# Reshaping a nanobody against a bacterial ferredoxin

The target is a ferredoxin from Acidobacteriota. Its site spans strands and loops, mixing aromatic and aliphatic side chains with a few charged ones.

Target sequence: MPGAFRFAGVMALVRVAAAADLGADSVLEVLVGDTPYAICNVGGKITALYGICPHRGGPLGQGAIAGQNVLCPWHAWEWNCATGVNDMDPSKKVAVCDLKIEGGEILLSLPD

Starting nanobody (VHH): EVQLVESGGGLVQAGDSLRLSCTASGRTLGDDAVAWFRQAPGKEREFVSVIFLRPGKTDYADSVRGRFSISADSAKNTVYLQMNSLKPEDTAVYYCAVMSEPRWMLREREELYDHWGQGTQVTVSS

Modelled complex:
Amino acid sequence: MPGAFRFAGVMALVRVAAAADLGADSVLEVLVGDTPYAICNVGGKITALYGICPHRGGPLGQGAIAGQNVLCPWHAWEWNCATGVNDMDPSKKVAVCDLKIEGGEILLSLPD
Amino acid sequence: EVQLVESGGGLVQAGDSLRLSCTASGRTLGDDAVAWFRQAPGKEREFVSVIFLRPGKTDYADSVRGRFSISADSAKNTVYLQMNSLKPEDTAVYYCAVMSEPRWMLREREELYDHWGQGTQVTVSS
Repeated sequence: MPGAFRFAGVMALVRVAAAADLGADSVLEVLVGDTPYAICNVGGKITALYGICPHRGGPLGQGAIAGQNVLCPWHAWEWNCATGVNDMDPSKKVAVCDLKIEGGEILLSLPD
Repeated sequence: EVQLVESGGGLVQAGDSLRLSCTASGRTLGDDAVAWFRQAPGKEREFVSVIFLRPGKTDYADSVRGRFSISADSAKNTVYLQMNSLKPEDTAVYYCAVMSEPRWMLREREELYDHWGQGTQVTVSS
């Protein structure tokens, strides 16, 4: 659907990490198949982004938390952990992935 | 191949300001990181400041933070180091260097800088 938000008609929940393994103000790279995701913890709020930096493909999940943003380890581009929006250019965005925390586990909600 | 030429060094009094320039030629700097390092007599070369040209992010050694400011003018293919409140311990040869494959997490590692200028002497007398 052109211009529409992607909506999984069939959603798959994928366990990717224990919540206890993701400390405050840290980011963790997880893989689902070959696809990387960045799991961010900002002040106790856990969010997930697609793990490839739009600038040059740097691995966002291997970066660091800077305020509300994840910082790409290559060129230090920053993306809001909740919205995916770039800190300097609001027209640039990394895709946000829905997640749940159930029984202490982080589950990504991904299209089937 | 990029070549770097520093200028703006000289002899000044403590408390004075200087602005160093690093002009690149051979190609236009784009996604590069450009840093200043310095080497005082009898000491190892040390990191001073860096700018990642895109997105314009900067960092500074603790010894110069708040006194030095790095900036770039892309139209002139030039990076500047504004040095304020100079102290005798700032006396050194200042080198401009480029990291053509930048890595923010390794920005202070001089061995990752693949092109270097000749250096410009800054001397701060008390």

Every complex here is a model, and every binding outcome is predicted rather than measured. Residues are numbered sequentially along each chain, without an antibody numbering scheme.

In the starting binder, D31 in CDR1 meets target H55 and R56. In CDR2, F52 rests on target H75, R54 and P55 meet target W77, and K57 pairs with target E78. CDR3 residues P102 to M105 cover target L71 and P73 to A76. Each candidate is built from, and compared with, the best design so far: the working design.

## What do R54Q and R103W do?

R54Q with R103W leaves predicted binding about the same. Binder Q54 loses arginine's backbone hydrogen bond to target W77 and only grazes the surface, while binder W103 keeps target W74 and adds P73. These effects may cancel, and neither swap is kept.

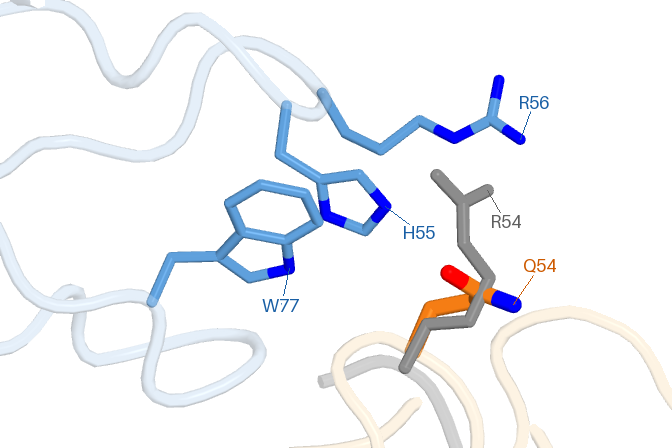
R54Q beside target H55, R56 and W77, with the old side chain gray, the new one orange and target residues blue. Each close-up shows one of several predicted models, with close polar atoms joined by dashes; a bond that most other predictions lack is treated as absent in the text.

## How do D31G and R54Y fare?

D31G with R54Y brings a large predicted loss, and the binder cannot be placed reliably. Its D31 had a hydrogen bond to target H55 and a salt bridge with R56. Glycine has no side chain to offer either, a plausible cause, though the tyrosine may contribute.

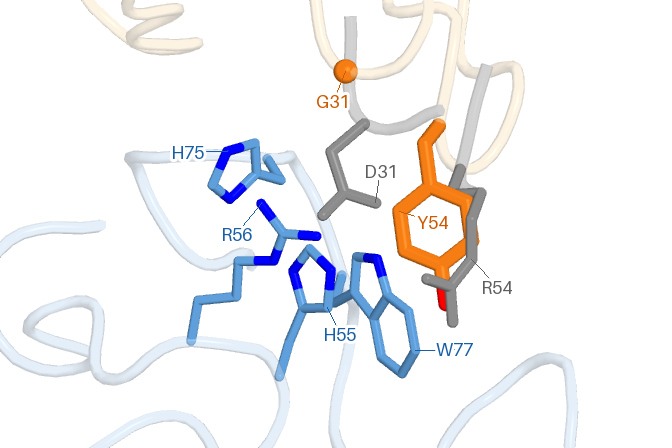
D31G and R54Y near target H55, R56, H75 and W77.

## What about D31E and F52Y?

D31E and F52Y are predicted to impair binding, leaving the pose uncertain. Glutamate lengthens the acid facing target R56, and tyrosine adds a hydroxyl to the ring against target H75. Both swaps are conservative, so at least one position may need a precise fit.

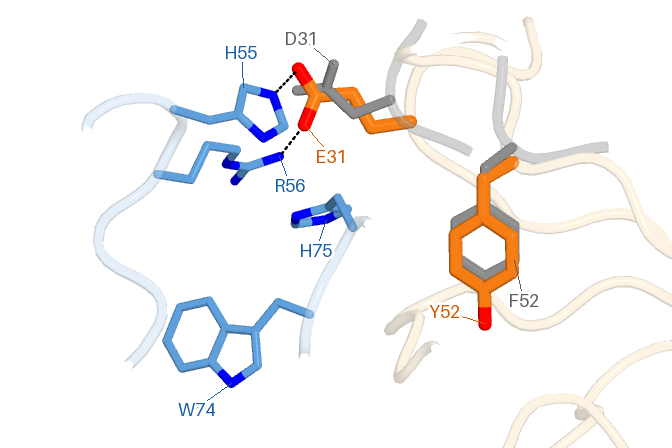
D31E and F52Y with target H55, R56, W74 and H75.

## What follows from F52L and P55G?

A large predicted loss follows F52L and P55G, with no dependable pose. Binder F52 and P55 lay against target H75 and W77, respectively. Leucine gives up a flat aromatic face and glycine frees a backbone that proline restrained, so CDR2 may lose both surface and shape.

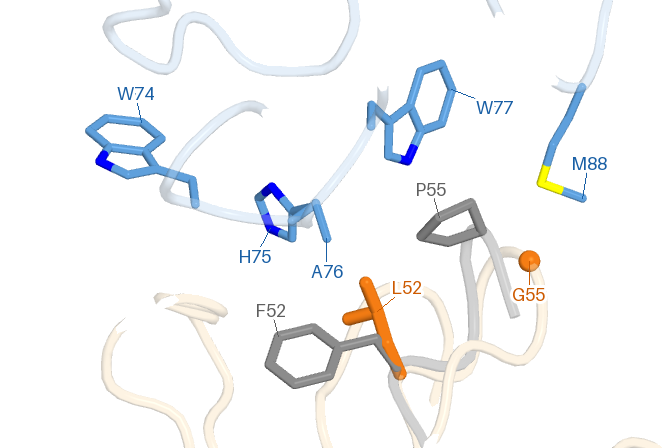
F52L and P55G alongside target W74, H75, A76, W77 and M88.

## How do P55D and M105L affect binding?

P55D with M105L is predicted to impair binding severely. Aspartate puts a short, charged group where proline met target W77, and branched leucine may fit target P73 differently from methionine. The new complex is too uncertain to check either idea.

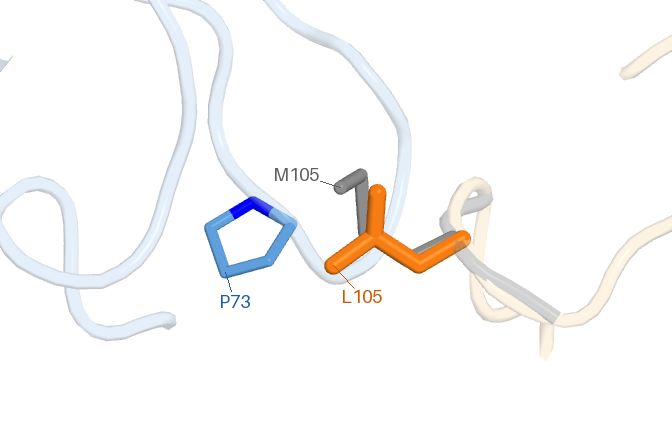
M105L by target P73, with the candidate laid onto the earlier design's pose.

## Where do R54Y and P55N lead?

R54Y and P55N lead to a predicted loss and an unresolved pose. Both original residues engaged target W77, the arginine through a backbone hydrogen bond and the proline through packing. Replacing them together may reshape this turn of CDR2.

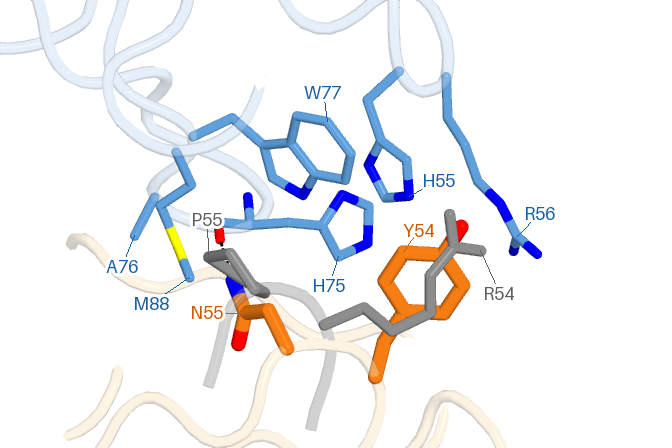
R54Y and P55N among target H55, R56, H75 and W77.

## What happens with R54Q and P102V?

R54Q plus P102V is predicted to impair binding, and the binder's placement is unclear. R54Q was tolerated alongside R103W, so suspicion falls on losing binder P102, which touched target H75 and may brace CDR3. The starting sequence remains the working design.

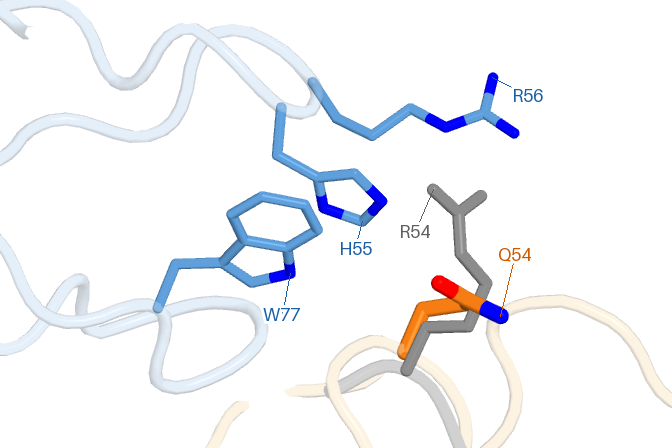
R54Q near target H55, R56 and W77.

## How do P55E and M105F fare?

P55E and M105F are predicted to improve binding, and this candidate becomes the working design. Where methionine reached only target P73, binder F105 also covers target G63, A64 and L71, and its backbone hydrogen-bonds to that of P73. Binder E55 lies against target H75 and W77, hydrogen-bonding to the latter.

Elsewhere, binder W104 picks up target H75 as binder P102 leaves it, and the hydrogen bonds from binder D31 and R54 disappear. The broad phenyl ring plausibly suits this nonpolar patch, but either swap could drive the gain.

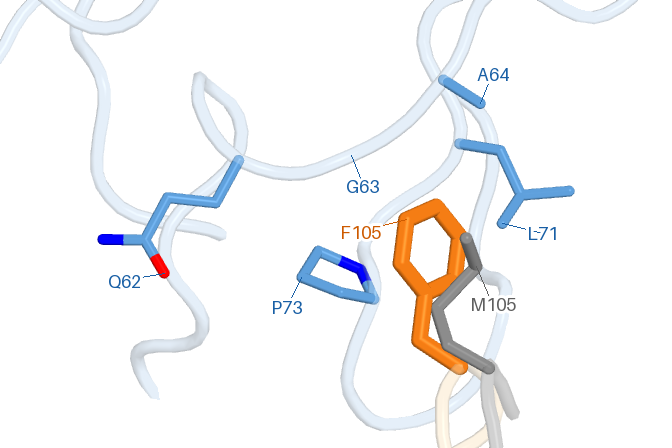
M105F with target Q62, G63, A64, L71 and P73.

## What do E55P and L112E do?

E55P with L112E gives a predicted gain, so the working design now carries M105F and L112E. The restored proline rests on target W77, giving up glutamate's hydrogen bond and its contact with target H75. Binder D31 and R54 recover their hydrogen bonds, and binder P102 returns to target H75. Meanwhile, binder W104 leaves that histidine and F105 loses its backbone bond.

Proline may restore the earlier loop geometry. Binder position 112 has no lasting target contact before or after, so contacts cannot explain any part it plays.

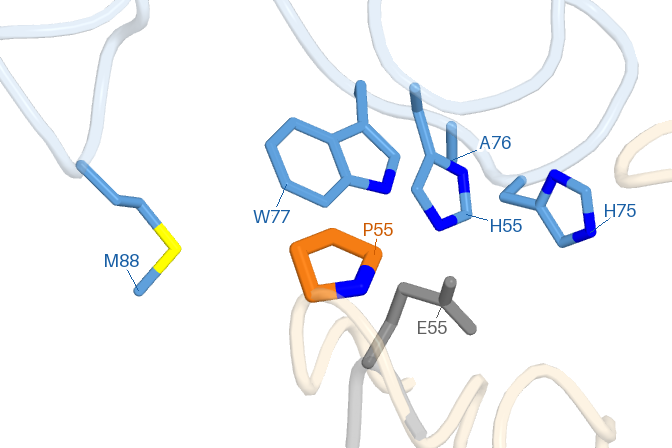
E55P beside target H55, H75, A76, W77 and M88.

## What about R54E and R103M?

Predicted binding is essentially unchanged by R54E and R103M, and the working design stays. Binder E54 removes a positive charge near target R56 while keeping the backbone bond to target W77, and binder M103 still leans on target W74. Binder D31 gains contacts with target R56 and H75, as does binder P55 with target M88. Why this yields no gain is unclear from the contacts.

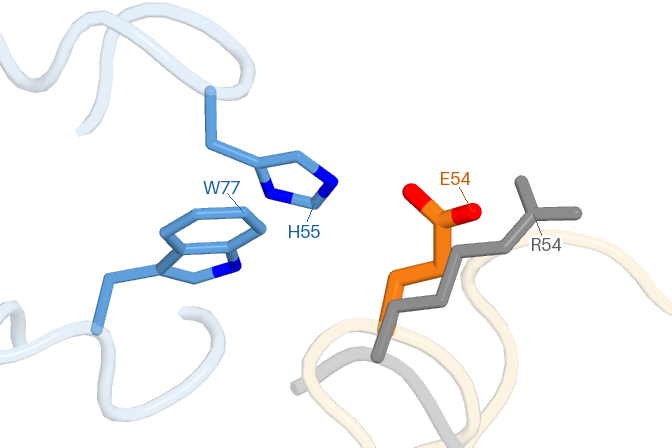
R54E next to target H55 and W77.

## Where do F52H and P55H lead?

F52H and P55H are predicted to impair binding sharply, and no trustworthy pose emerges. The histidines put polar rings where nonpolar side chains met target H75 and W77. A ring alone is apparently not enough at one or both positions.

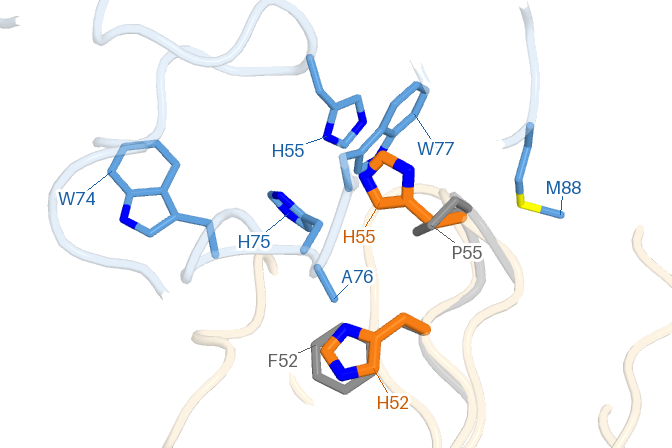
F52H and P55H overlaid on the earlier design's pose, near target W74, H75 and W77.

## How do D31L and P102M affect binding?

D31L with P102M produces a large predicted loss, without a reliable complex to inspect. Leucine is close to aspartate in size but cannot form its salt bridge with target R56. Methionine replaces a compact ring at target H75 with a flexible chain, which may add to the cost.

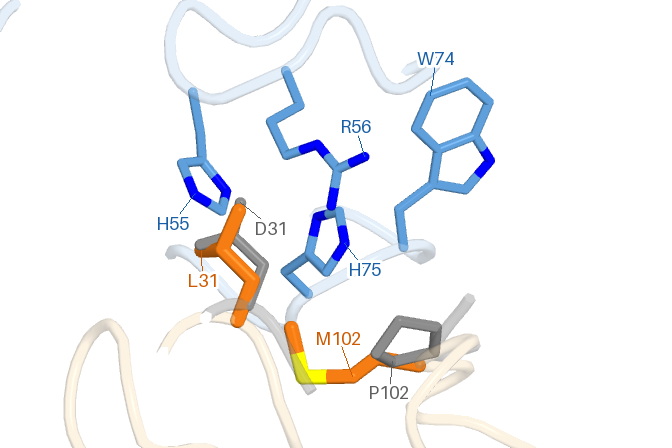
D31L and P102M among target H55, R56, W74 and H75.

## What happens with P55I and F105E?

For P55I with F105E, the predicted loss is large and the pose doubtful. Binder F105 covered target G63, A64 and P73, which offer little to compensate a carboxylate for shedding water. Isoleucine keeps the position facing target W77 nonpolar, but lacks proline's backbone restraint. Either could matter.

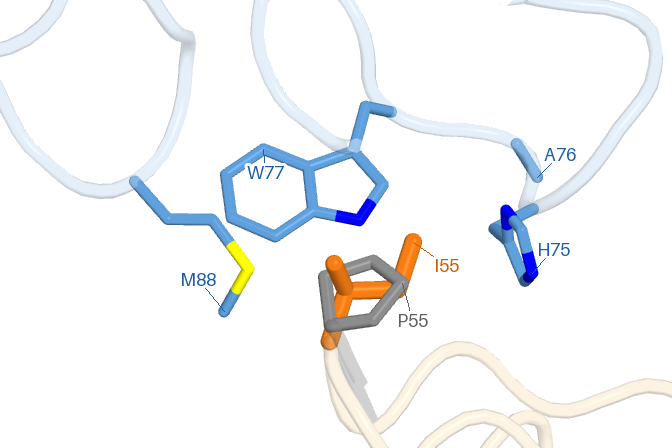
P55I placed on the earlier design's pose, beside target H75, A76, W77 and M88.

## What follows from D31S and K57I?

D31S and K57I are predicted to impair binding greatly, leaving no clear docking arrangement. They remove the charges that paired binder D31 with target R56 and binder K57 with target E78. Those salt bridges may orient the nanobody, though their separate roles are untested.

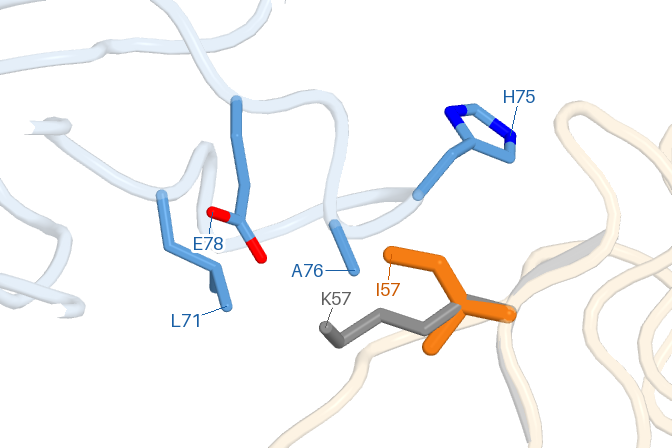
K57I superimposed on the earlier design's pose, with target L71, H75, A76 and E78.

## How do W104Y and F105L fare?

W104Y with F105L brings a predicted loss. Binder Y104 preserves tryptophan's packing against target L71 and A76 and its backbone bonds to target P73 and W74, and adds packing on P73. Binder L105, however, keeps only target P73, losing G63 and A64. That smaller footprint is the likelier cause.

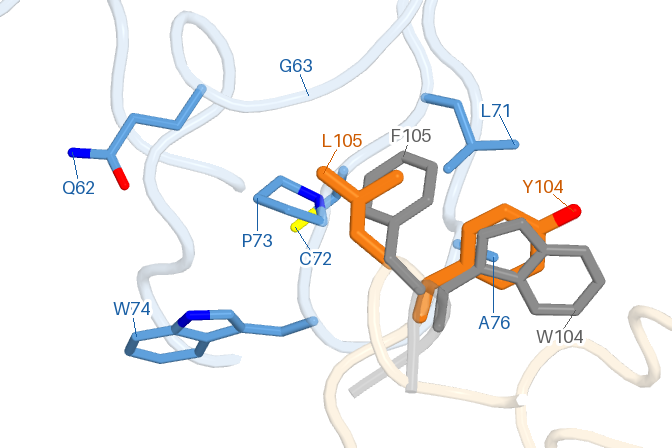
W104Y and F105L near target G63, L71, P73, W74 and A76.

## What do P102L and W104M do?

P102L and W104M cause a large predicted loss, with the binder's position unsettled. Binder P102 touched target H75, while binder W104 covered target L71 and A76 and paired with the target's backbone. Two more flexible residues may fail to hold CDR3 in that arrangement.

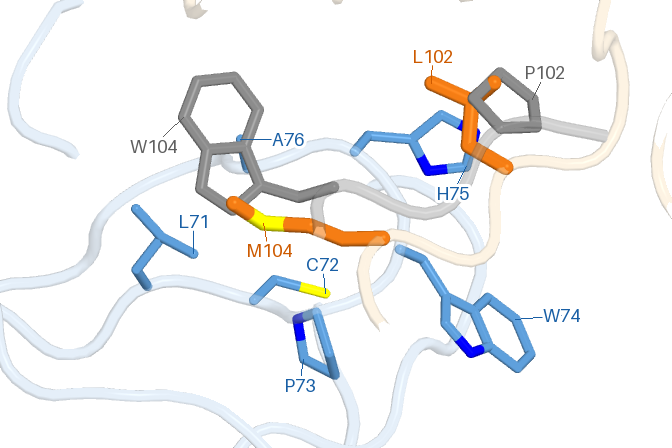
P102L and W104M alongside target L71, P73, W74, H75 and A76.

## What about R54Y and W104Y?

R54Y and W104Y are predicted to improve binding, and both join the working design. Binder Y54 keeps the backbone bond to target W77, adds packing against target H55 and W77, and removes the like charge near target R56. Binder Y104 again retains tryptophan's contacts and adds packing on target P73. Target H75 also gains a backbone hydrogen bond with binder D31 and contact with binder P55.

The added packing may explain the gain. Both swaps also appeared in losing candidates with other partners, however, so neither earns the credit alone.

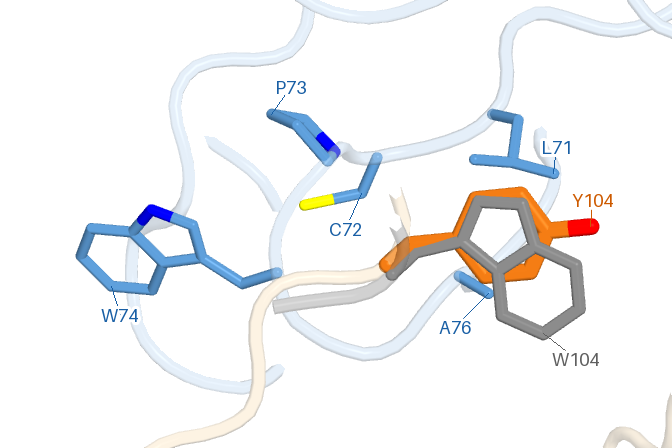
W104Y with target L71, C72, P73, W74 and A76.

## What does this target want from a binder?

The best design overall carries R54Y, W104Y, M105F and L112E. It shows a large predicted gain over the start, and its interface is modelled with confidence.

Final sequence: EVQLVESGGGLVQAGDSLRLSCTASGRTLGDDAVAWFRQAPGKEREFVSVIFLYPGKTDYADSVRGRFSISADSAKNTVYLQMNSLKPEDTAVYYCAVMSEPRYFLREREEEYDHWGQGTQVTVSS

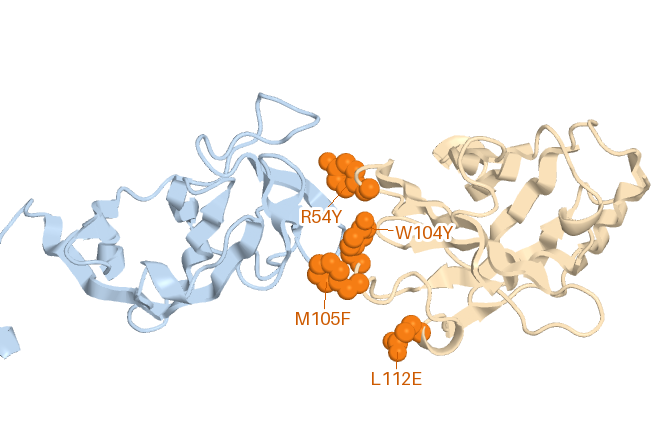
The whole final complex, with the target pale blue, the binder pale orange and side chains that differ from the start as orange spheres.

The predictions favor ring-shaped side chains around target P73 to W77, supported by salt bridges. For the charges, that means aspartate at binder position 31 facing target H55 and R56, and lysine at binder position 57 facing target E78. Binder F52, P55 and P102 supply nonpolar packing around target H75, with the prolines probably also setting loop shape.

They also favor aromatics that spread across the surface: binder Y54 on target H55 and W77, binder Y104 on target L71, P73 and A76 with its backbone pairing intact, and binder F105 on target G63, A64 and P73. Binder position 103 seems more forgiving, since arginine, tryptophan and methionine all reach target W74.

In the binder, the predictions argue against removing the salt bridges, replacing F52 or P102, using methionine at 104, or putting a smaller or charged residue at 105. Proline is the safest choice at 55, although glutamate appeared in a predicted gain. Because the swaps came in pairs, each of these single-position preferences remains an inference.